Substitutions on a minibinder for UPF0250 protein FXF61_03770

The target is UPF0250 protein FXF61_03770 from Gammaproteobacteria; the sequence used may be one domain of it.

Target sequence: MTEETVQQPPKIEFPCADYPIKIIGDNCDNFIEVILEVIQRHAPDLDPESVRRRDSSKGRYLSVQICIDAQSVEQLENINRDLRETGIVRMVL

Starting binder sequence: HNFDEWFNVTYVEVEKSKSGSGYHIEFEYKNRITENEFEGSREELIEIFEEFFSPEIVEELKEQLEEQQ

Predicted structure:
């Protein structure tokens, strides 16, 4: 009977090394600094050199990838919420 | 980690937010539904999608935005 209510679970098992958080936001001078401060609150072992970025062709937006050793779905959800509350993040995946 | 393909989602659904200041967007990515509340104009949303998403997803977004006018 329980099989009929099973939702498809995430394919990710925790802890998950090198989990890529992907962020699109406004291309302002302190963007990377702001999102690092947010993510480090939840993942203090974050390596700042793991950050990768790509600016939009007109320079208004940027896409950033930051890898963390993710410990749980709750950690990722808390990071996503805090990123969105910064006011400079437009999307998080 | 391949940076190029990380925003290549398989599904998008968009509707104007109830506040009127943006859009509610759902993605399917890595077998998860991810929800975003996008603050901004239709033109800003399209610009972001054109820069970072596949042409197929961009076309789908534009079709849905036109249906909501």
């Amino acid at each position: 009977m329980t099989e009929e209510t099973v939702q498809q679970p995430p394919k990710i098992e925790f802890p998950c090394a090198d989990y890529p958080i992907k962020i699109i936001g406004d291309n302002c001078d302190n963007f990377i600094e702001v999102i690092l401060e947010v993510i480090q609150r939840h993942a203090p072992d974050l390596d700042p050199e793991s950050v990768r970025r790509r600016d939009s062709s007109k320079g208004r937006y940027l896409s950033v990838q930051i890898c963390i050793d993710a410990q749980s779905v709750e950690q990722l959800e808390n990071i996503n919420r805090d990123l969105r509350e910064t006011g400079i993040v437009r999307m998080v995946l | 980690h391949n940076f190029d393909e990380w925003f290549n989602v398989t599904y998008v659904e968009v509707e104007k937010s109830k506040s009127g200041s943006g859009y509610h967007i759902e993605f399917e990515y890595k077998n998860r539904i991810t929800e975003n509340e996008f603050e901004g104009s239709r033109e800003e949303l399209i610009e972001i999608f054109e820069e970072f998403f596949s042409p197929e997803i961009v076309e789908e977004l534009k079709e849905q935005l036109e249906e909501q006018q």

Every structure and every binding outcome described here is computed by a model; none has been measured.

1. What happens when two aromatic residues in the binder's N-terminal loop are replaced together, F3P and W6Y? The candidate is predicted to bind about as well as the starting design, which remains the best design so far. Binder F3 lies against target R52, R53 and R54, and P3 reaches none of them. Binder W6 covers target K22 and Q65 and hydrogen-bonds to Q65, whereas Y6 only grazes K22. Binder F53 gains contact with target L93, which may make up for part of the loss.

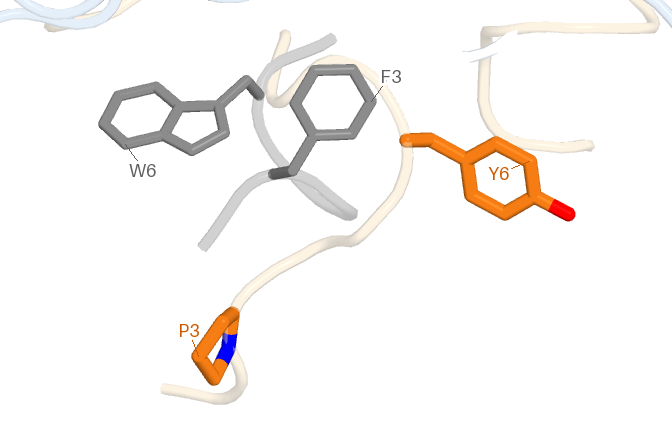
Close-up of F3P and W6Y, with the old side chains in gray and the new ones in orange; no target residue is close enough to be drawn. These views use one predicted model apiece and draw its polar contacts as dashes; the discussion ignores those that don't recur across predictions.

2. Do four substitutions spread over the binder, H1T in the loop, R32N and E39Q on strand 3, and E44V on helix 1, change the prediction? Hardly: the candidate is level with the best design so far, which stays as it is. T1 loses H1's contact with target D18 and C67. N32 gives up R32's hydrogen bond to target Y19 and lies on I12 instead. Q39 keeps the hydrogen bond to target R90, as expected, since the binder's backbone makes it. V44 trades a salt bridge with R90 for contact with Y61, so that salt bridge does not look essential.

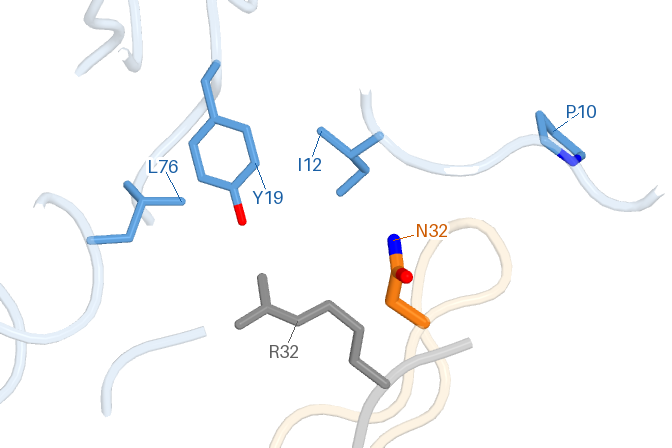
Close-up of R32N, with target residues P10, I12, Y19 and L76 drawn.

3. How does the design respond to H1N in the loop together with E51L on helix 1? It becomes a poorer predicted binder, and the best design so far is kept. Binder E51 sits over target S56 and S57 and hydrogen-bonds to S57, both side chain and backbone. L51 touches more residues (R54, D55, S56, Y61 and S63) but makes no hydrogen bond, and the pose shifts. A likely reason is that leucine cannot satisfy polar serines as glutamate does, though H1N also removes a contact and the two are not separated.

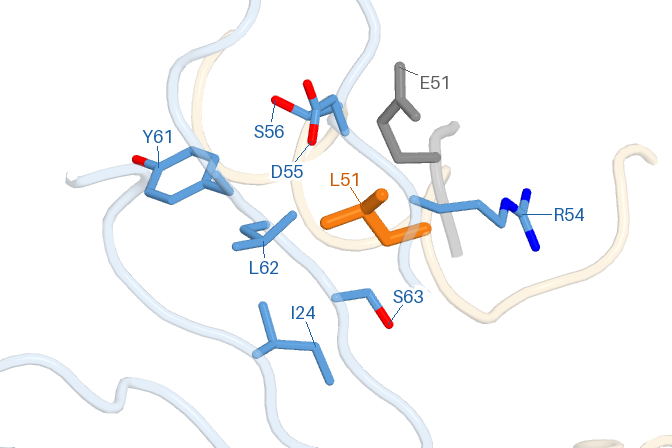
Close-up of E51L, with target residues I24, R54, D55, S56, Y61, L62 and S63 drawn.

4. What do Y29M, on strand 2, and N31D, in the loop that follows, do together? They are predicted to be helpful, and both are carried forward in the new best design so far. Binder Y29 has only slight contact with target K22 and L93, while M29 lies firmly on L93. N31 touches nothing steadily, and D31 rests against target I12. Methionine's greasy side chain plausibly suits L93 better than tyrosine's, which carries a polar hydroxyl. How much each substitution contributes is unknown.

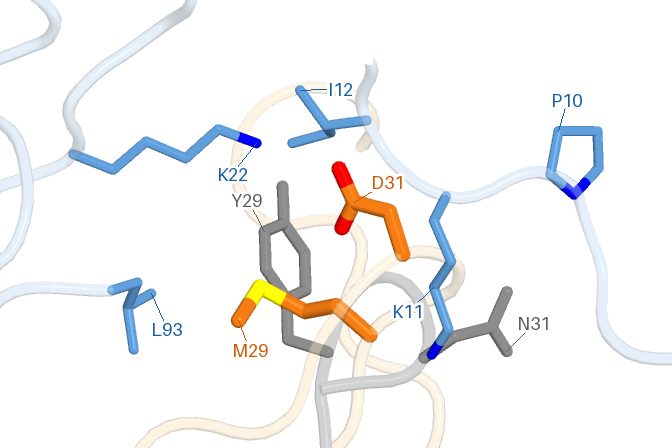
Close-up of Y29M and N31D, with target residues P10, K11, I12, K22 and L93 drawn.

5. Can the binder take R32E, E37V and F38K on strand 3 along with E51N on helix 1? The candidate is far inferior by the score, and none of the four is kept. E32 loses R32's hydrogen bonds to target Y19 and to the backbone of L93. K38 barely meets R90, where F38 covered both R90 and M91. V37 changes little, and N51 keeps its hydrogen bonds to S57. One plausible cause is K38, which puts a positive charge near the positive R90, but the blame cannot be divided.

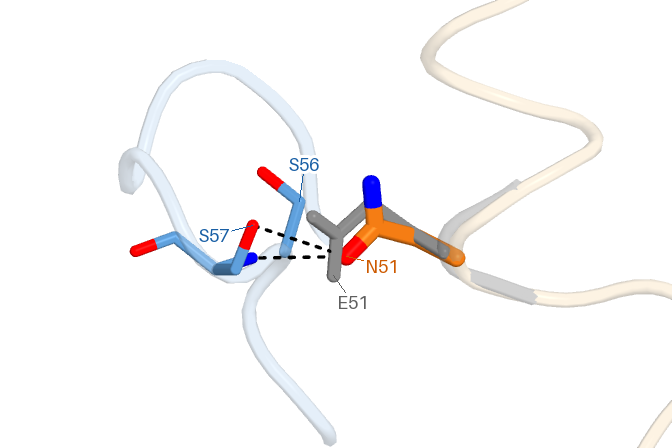
Close-up of E51N, with target residues S56 and S57 drawn.

6. Does it matter if V9A trims a loop residue while E44Q removes a charge from helix 1? Apparently not: the pair is predicted to be harmless, and the best design so far is unchanged. Binder V9 only brushes target L93, so A9 has little to lose. Q44 no longer forms the salt bridge with target R90 and makes only light contact with R90 and Y61. As with E44V, losing this charge pair costs little in the prediction.

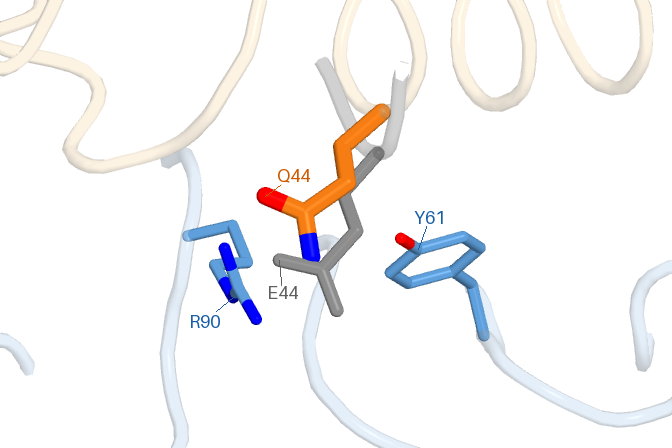
Close-up of E44Q, with target residues Y61 and R90 drawn.

7. What if W6Q takes an aromatic ring out of the loop while E47W puts one into helix 1? The score barely moves, so the best design so far stays. Q6 gives up W6's contact with target Q65 and only grazes K22. W47 loses E47's salt bridge with target R60 but spreads over K58, R60 and Y61. The broad aromatic surface may compensate for the missing charge.

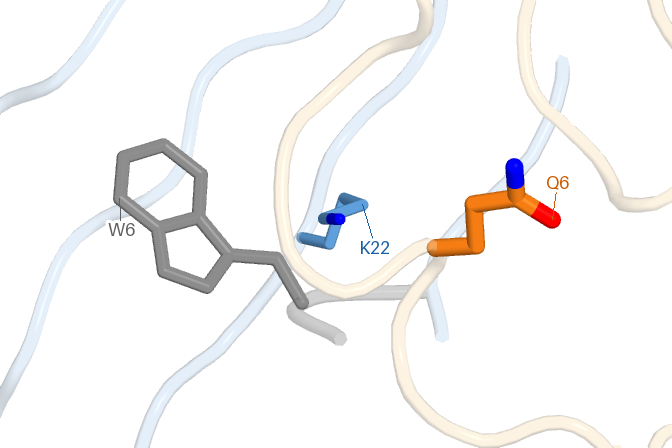
Close-up of W6Q, with target residue K22 drawn.

8. How does the binder fare with D31Y in the loop, F38E and E39Y on strand 3, and E47S on helix 1? Very badly: this is a far poorer predicted binder, and the best design so far is retained. E38 loses all steady contact with target R90 and M91. Y31 leaves I12 for P20, Y39 moves onto M91, and S47 replaces a salt bridge with hydrogen bonds to R60 and Y61. The pose shifts as well. A charged side chain in place of F38 probably suits M91 poorly, but four changes at once leave the cause open.

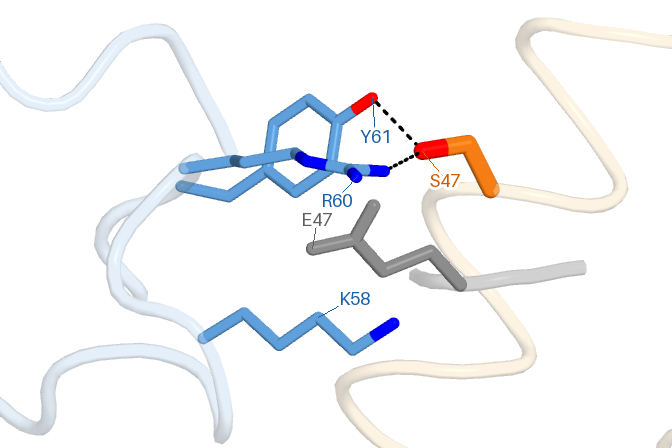
Close-up of E47S, with target residues K58, R60 and Y61 drawn.

9. Are four changes among the binder's hydrophobic and acidic residues tolerated: F7L in the loop, F38V and E39L on strand 3, and F52Y on helix 1? Yes, the candidate scores about the same, and the best design so far stands. L7 keeps contact with target K22 but not L93. V38 still covers R90 and M91, and L39 keeps its backbone hydrogen bond to R90. Y52 holds most of F52's contacts and adds hydrogen bonds to the target's backbone. The replacements at 7, 38 and 52 may be accepted because they keep much of the hydrophobic surface.

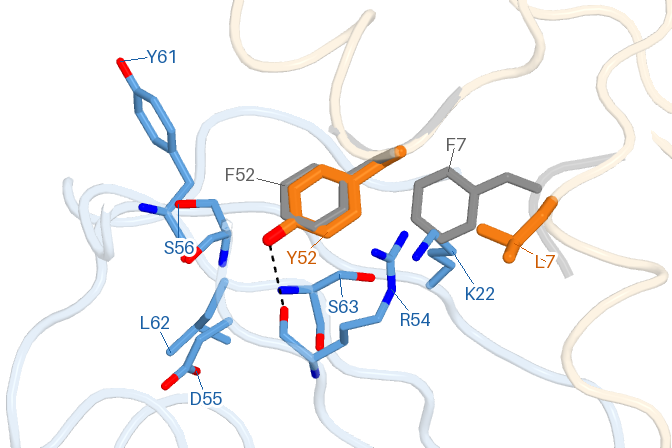
Close-up of F7L and F52Y, with target residues K22, R54, D55, S56, Y61, L62 and S63 drawn.

10. What follows from F3H in the loop and N36I in the middle of strand 3? No meaningful change is predicted, and neither is adopted. H3 loses F3's contact with target R53 and R54. I36 still lies on M91 but cannot make the hydrogen bond that N36's side chain forms with the backbone of V92. Elsewhere, the backbone of E37 gains a hydrogen bond to R84, which may offset some of this.

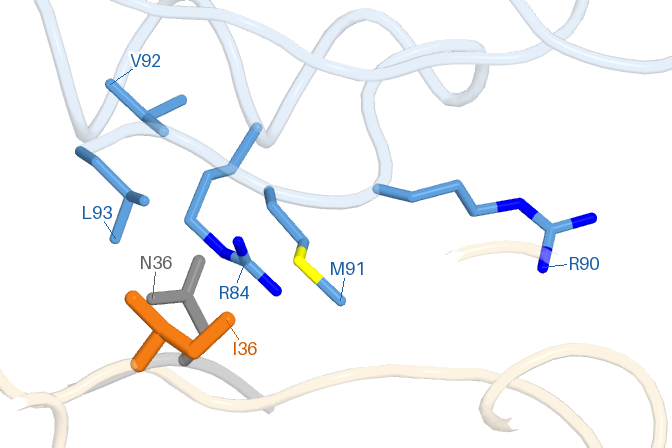
Close-up of N36I, with target residues R84, R90, M91, V92 and L93 drawn.

11. Is a positive charge needed at either end of the turn between strands 2 and 3, or can K30E and R32L replace both? By the score the candidate is neither superior nor inferior, so the best design so far remains. Position 30 has no steady target contact before or after. L32 loses R32's hydrogen bonds to Y19 and to the backbone of L93, but packs against I12 and Y19. Hydrophobic contact may stand in for the polar bonds here.

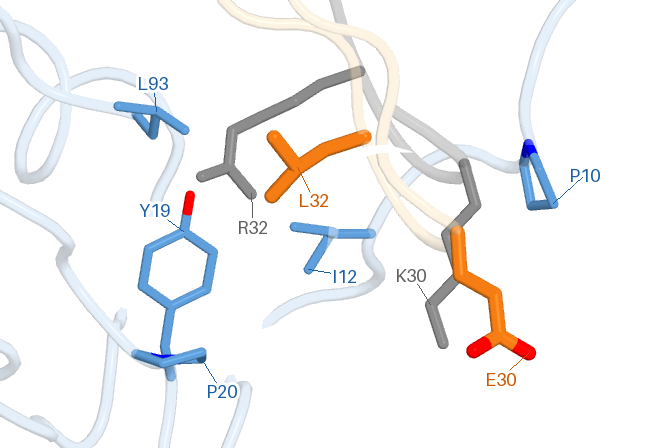
Close-up of K30E and R32L, with target residues P10, I12, Y19, P20 and L93 drawn.

12. Can leucine replace phenylalanine at two sites, F27L on strand 2 and F52L on helix 1? Together they are predicted to diminish binding, and the best design so far is kept. F52 fills a broad patch from target I24 and R54 to Y61, L62 and S63, while L52 reaches only I24 and S56. L27 merely grazes M91 and L93, and nearby F38 loses R90 and M91. Leucine's smaller surface likely leaves these patches less well covered.

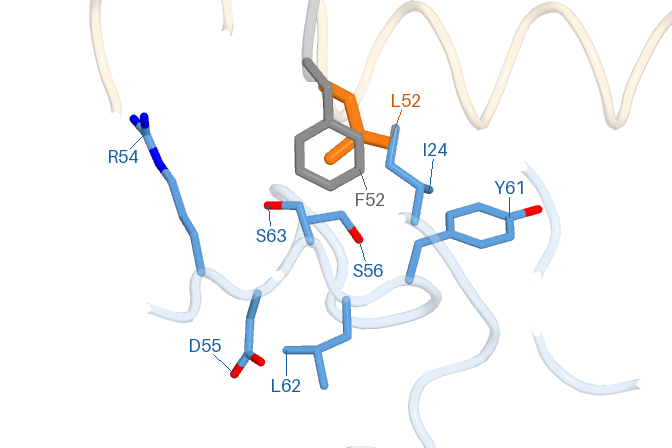
Close-up of F52L, with target residues I24, R54, D55, S56, Y61, L62 and S63 drawn.

13. What do T34A and E35V, neighbors on strand 3, do to the prediction? They boost predicted binding, and both join the new best design so far. T34 only brushes target V92 and L93, whereas A34 lies squarely on L93. V35 loses a backbone hydrogen bond to R84 and touches nothing steadily. Removing threonine's polar hydroxyl may suit L93, though the share owed to E35V is unknown.

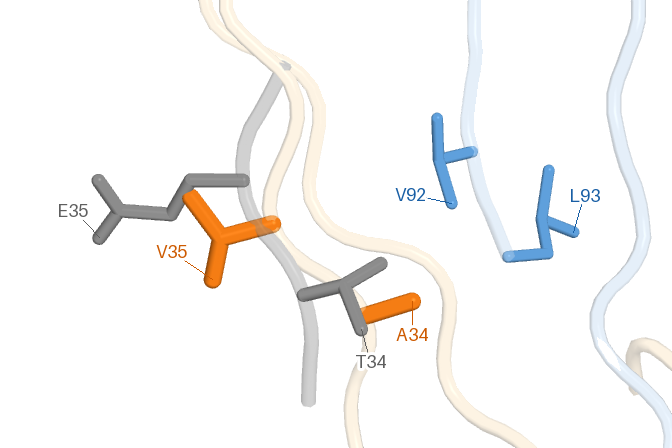
Close-up of T34A and E35V, with target residues V92 and L93 drawn.

14. How does the design respond to N2P, W6Y and F7I in the N-terminal loop, combined with E51D on helix 1? It is a better predicted binder, and all four substitutions are carried forward. The contacts do not explain why. Position 2 touches nothing, Y6 gives up target K22 and Q65, and I7 keeps K22 and I24 but loses L93. D51 keeps the negative charge and the hydrogen bonds to S57. R32 gains a hydrogen bond to the backbone of P20.

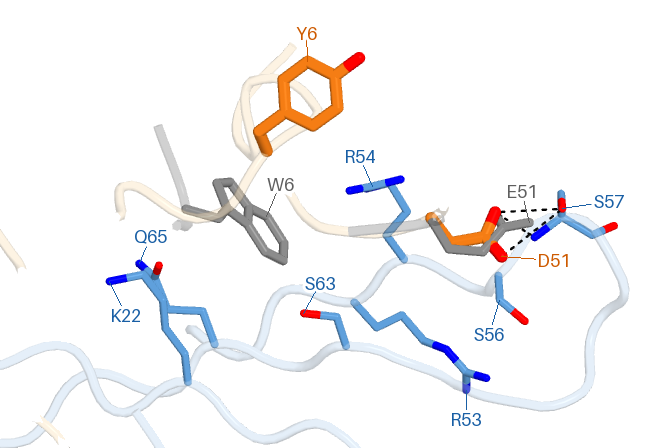
Close-up of W6Y and E51D, with target residues K22, R53, R54, S56, S57, S63 and Q65 drawn.

15. Does another aromatic residue help, with E37F on strand 3 and F52Y on helix 1? It makes no clear difference, and the best design so far is unchanged. F37 gains a hydrogen bond to target R84 through its backbone. Y52 again trades some of F52's packing for hydrogen bonds to the target's backbone, and that exchange seems roughly even.

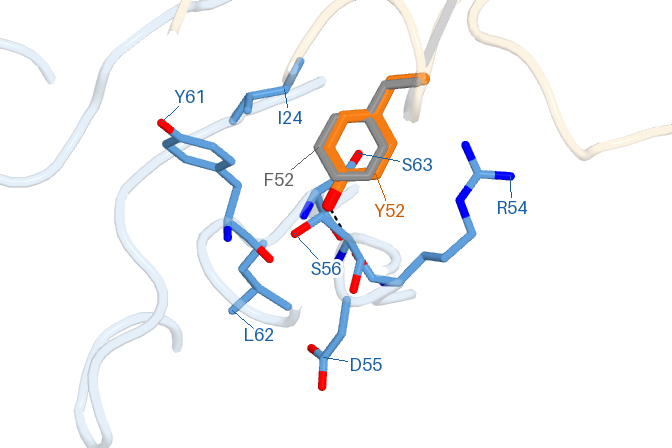
Close-up of F52Y, with target residues I24, R54, D55, S56, Y61, L62 and S63 drawn.

16. What happens when F3Y in the loop, R32Y and A34M on strand 3, and I48V on helix 1 are combined? The result is inferior by the score, and none is kept. Y32 holds its hydrogen bond to target Y19 and adds P9 and I12, M34 reaches V6 as well as L93, and V48 keeps every contact of I48. D31 loses I12. Since most contacts hold or grow, they do not account for the decline.

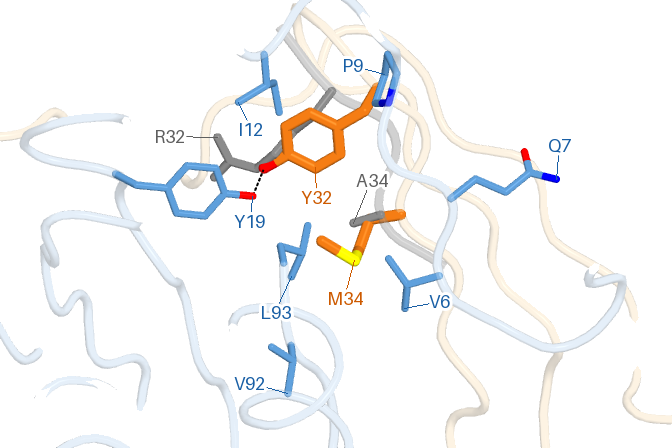
Close-up of R32Y and A34M, with target residues V6, Q7, P9, I12, Y19, V92 and L93 drawn.

17. Can the binder accept D31S in the loop and F38E on strand 3? The pair is predicted to be strongly harmful, and the best design so far stays. The model settles on no reliable placement for this candidate, so its new contacts cannot be read. Before the change, D31 rests on target I12 and F38 covers R90 and M91. Swapping a hydrophobic ring for a charge beside M91 is a plausible cause, though D31S may contribute.

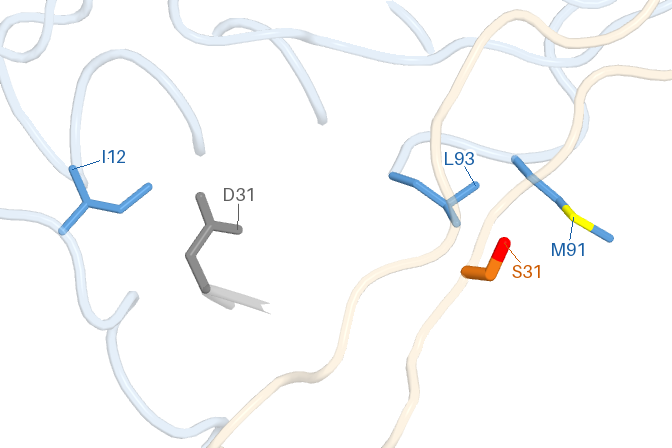
Close-up of D31S laid onto the earlier design's pose, with target residues I12, M91 and L93 drawn.

18. Do F3G in the loop and E37Y on strand 3 alter the outcome? The candidate comes out even with the best design so far, which is retained. G3 has no side chain to rest on target R54, and Y37 only brushes T5 and R90. Both positions seem to carry little of the predicted binding.

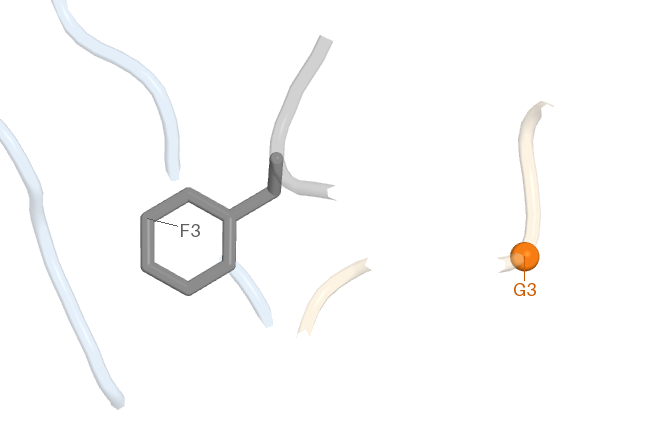
Close-up of F3G; no target residue is close enough to be drawn.

19. What if helix 1 loses two acidic residues at once, through E44M and E47L? The candidate is predicted to bind far less well, and neither is adopted. M44 lies on target Y61 and R90, and L47 spreads over R54, S56, Y61, L62 and S63, but the salt bridges to R90 and R60 are both gone. The pose shifts, I7 leaves I24, and N36 loses its hydrogen bond to the backbone of V92. Losing both charge pairs together may be what hurts, since E44 alone has proved replaceable.

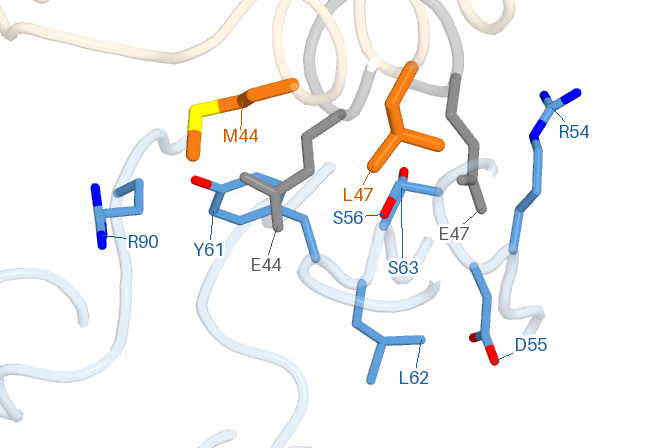
Close-up of E44M and E47L, with target residues R54, D55, S56, Y61, L62, S63 and R90 drawn.

The best design overall is the one from candidate 14, predicted to bind far better than the start. It carries N2P, W6Y, F7I, Y29M, N31D, T34A, E35V and E51D.

Final binder sequence: HPFDEYINVTYVEVEKSKSGSGYHIEFEMKDRIAVNEFEGSREELIEIFEDFFSPEIVEELKEQLEEQQ

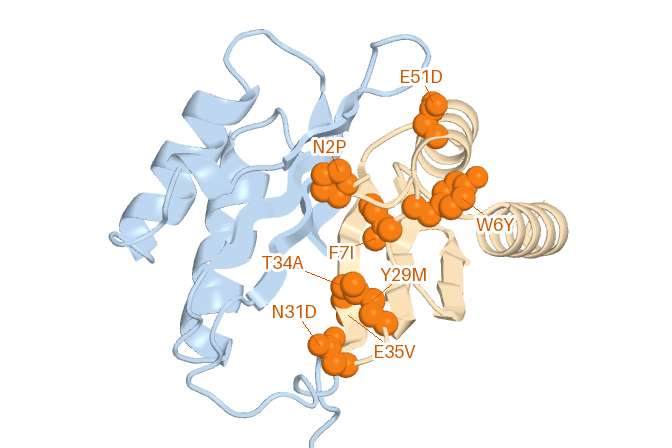
The whole final complex, with the target in pale blue, the binder in pale orange, and the side chains that differ from the start as orange spheres.

What does this target want from a binder? The predictions favor a hydrophobic side chain at position 38, against target R90 and M91: valine is tolerated, while every candidate with a charge there does far worse, always alongside other changes. They favor a large aromatic at 52, over I24, R54 and the Y61 to S63 stretch, where tyrosine serves about as well as phenylalanine and leucine appears in a poorer candidate. Position 51, facing S56 and S57, looks best kept acidic, and leucine is a doubtful choice. Small or slender hydrophobics at 34 and 29 suit L93, and aspartate at 31 suits the I12 region, though each arrived with a partner. At 47, glutamate beside R60 is the safe option; tryptophan is tolerated, but serine and leucine appear only in much poorer candidates. Positions 3, 6, 37 and 44 are forgiving, and 32 accepts asparagine or leucine, though glutamate there comes with a large loss. Above all, avoid placing charge against M91 or stripping both acids from helix 1 at once.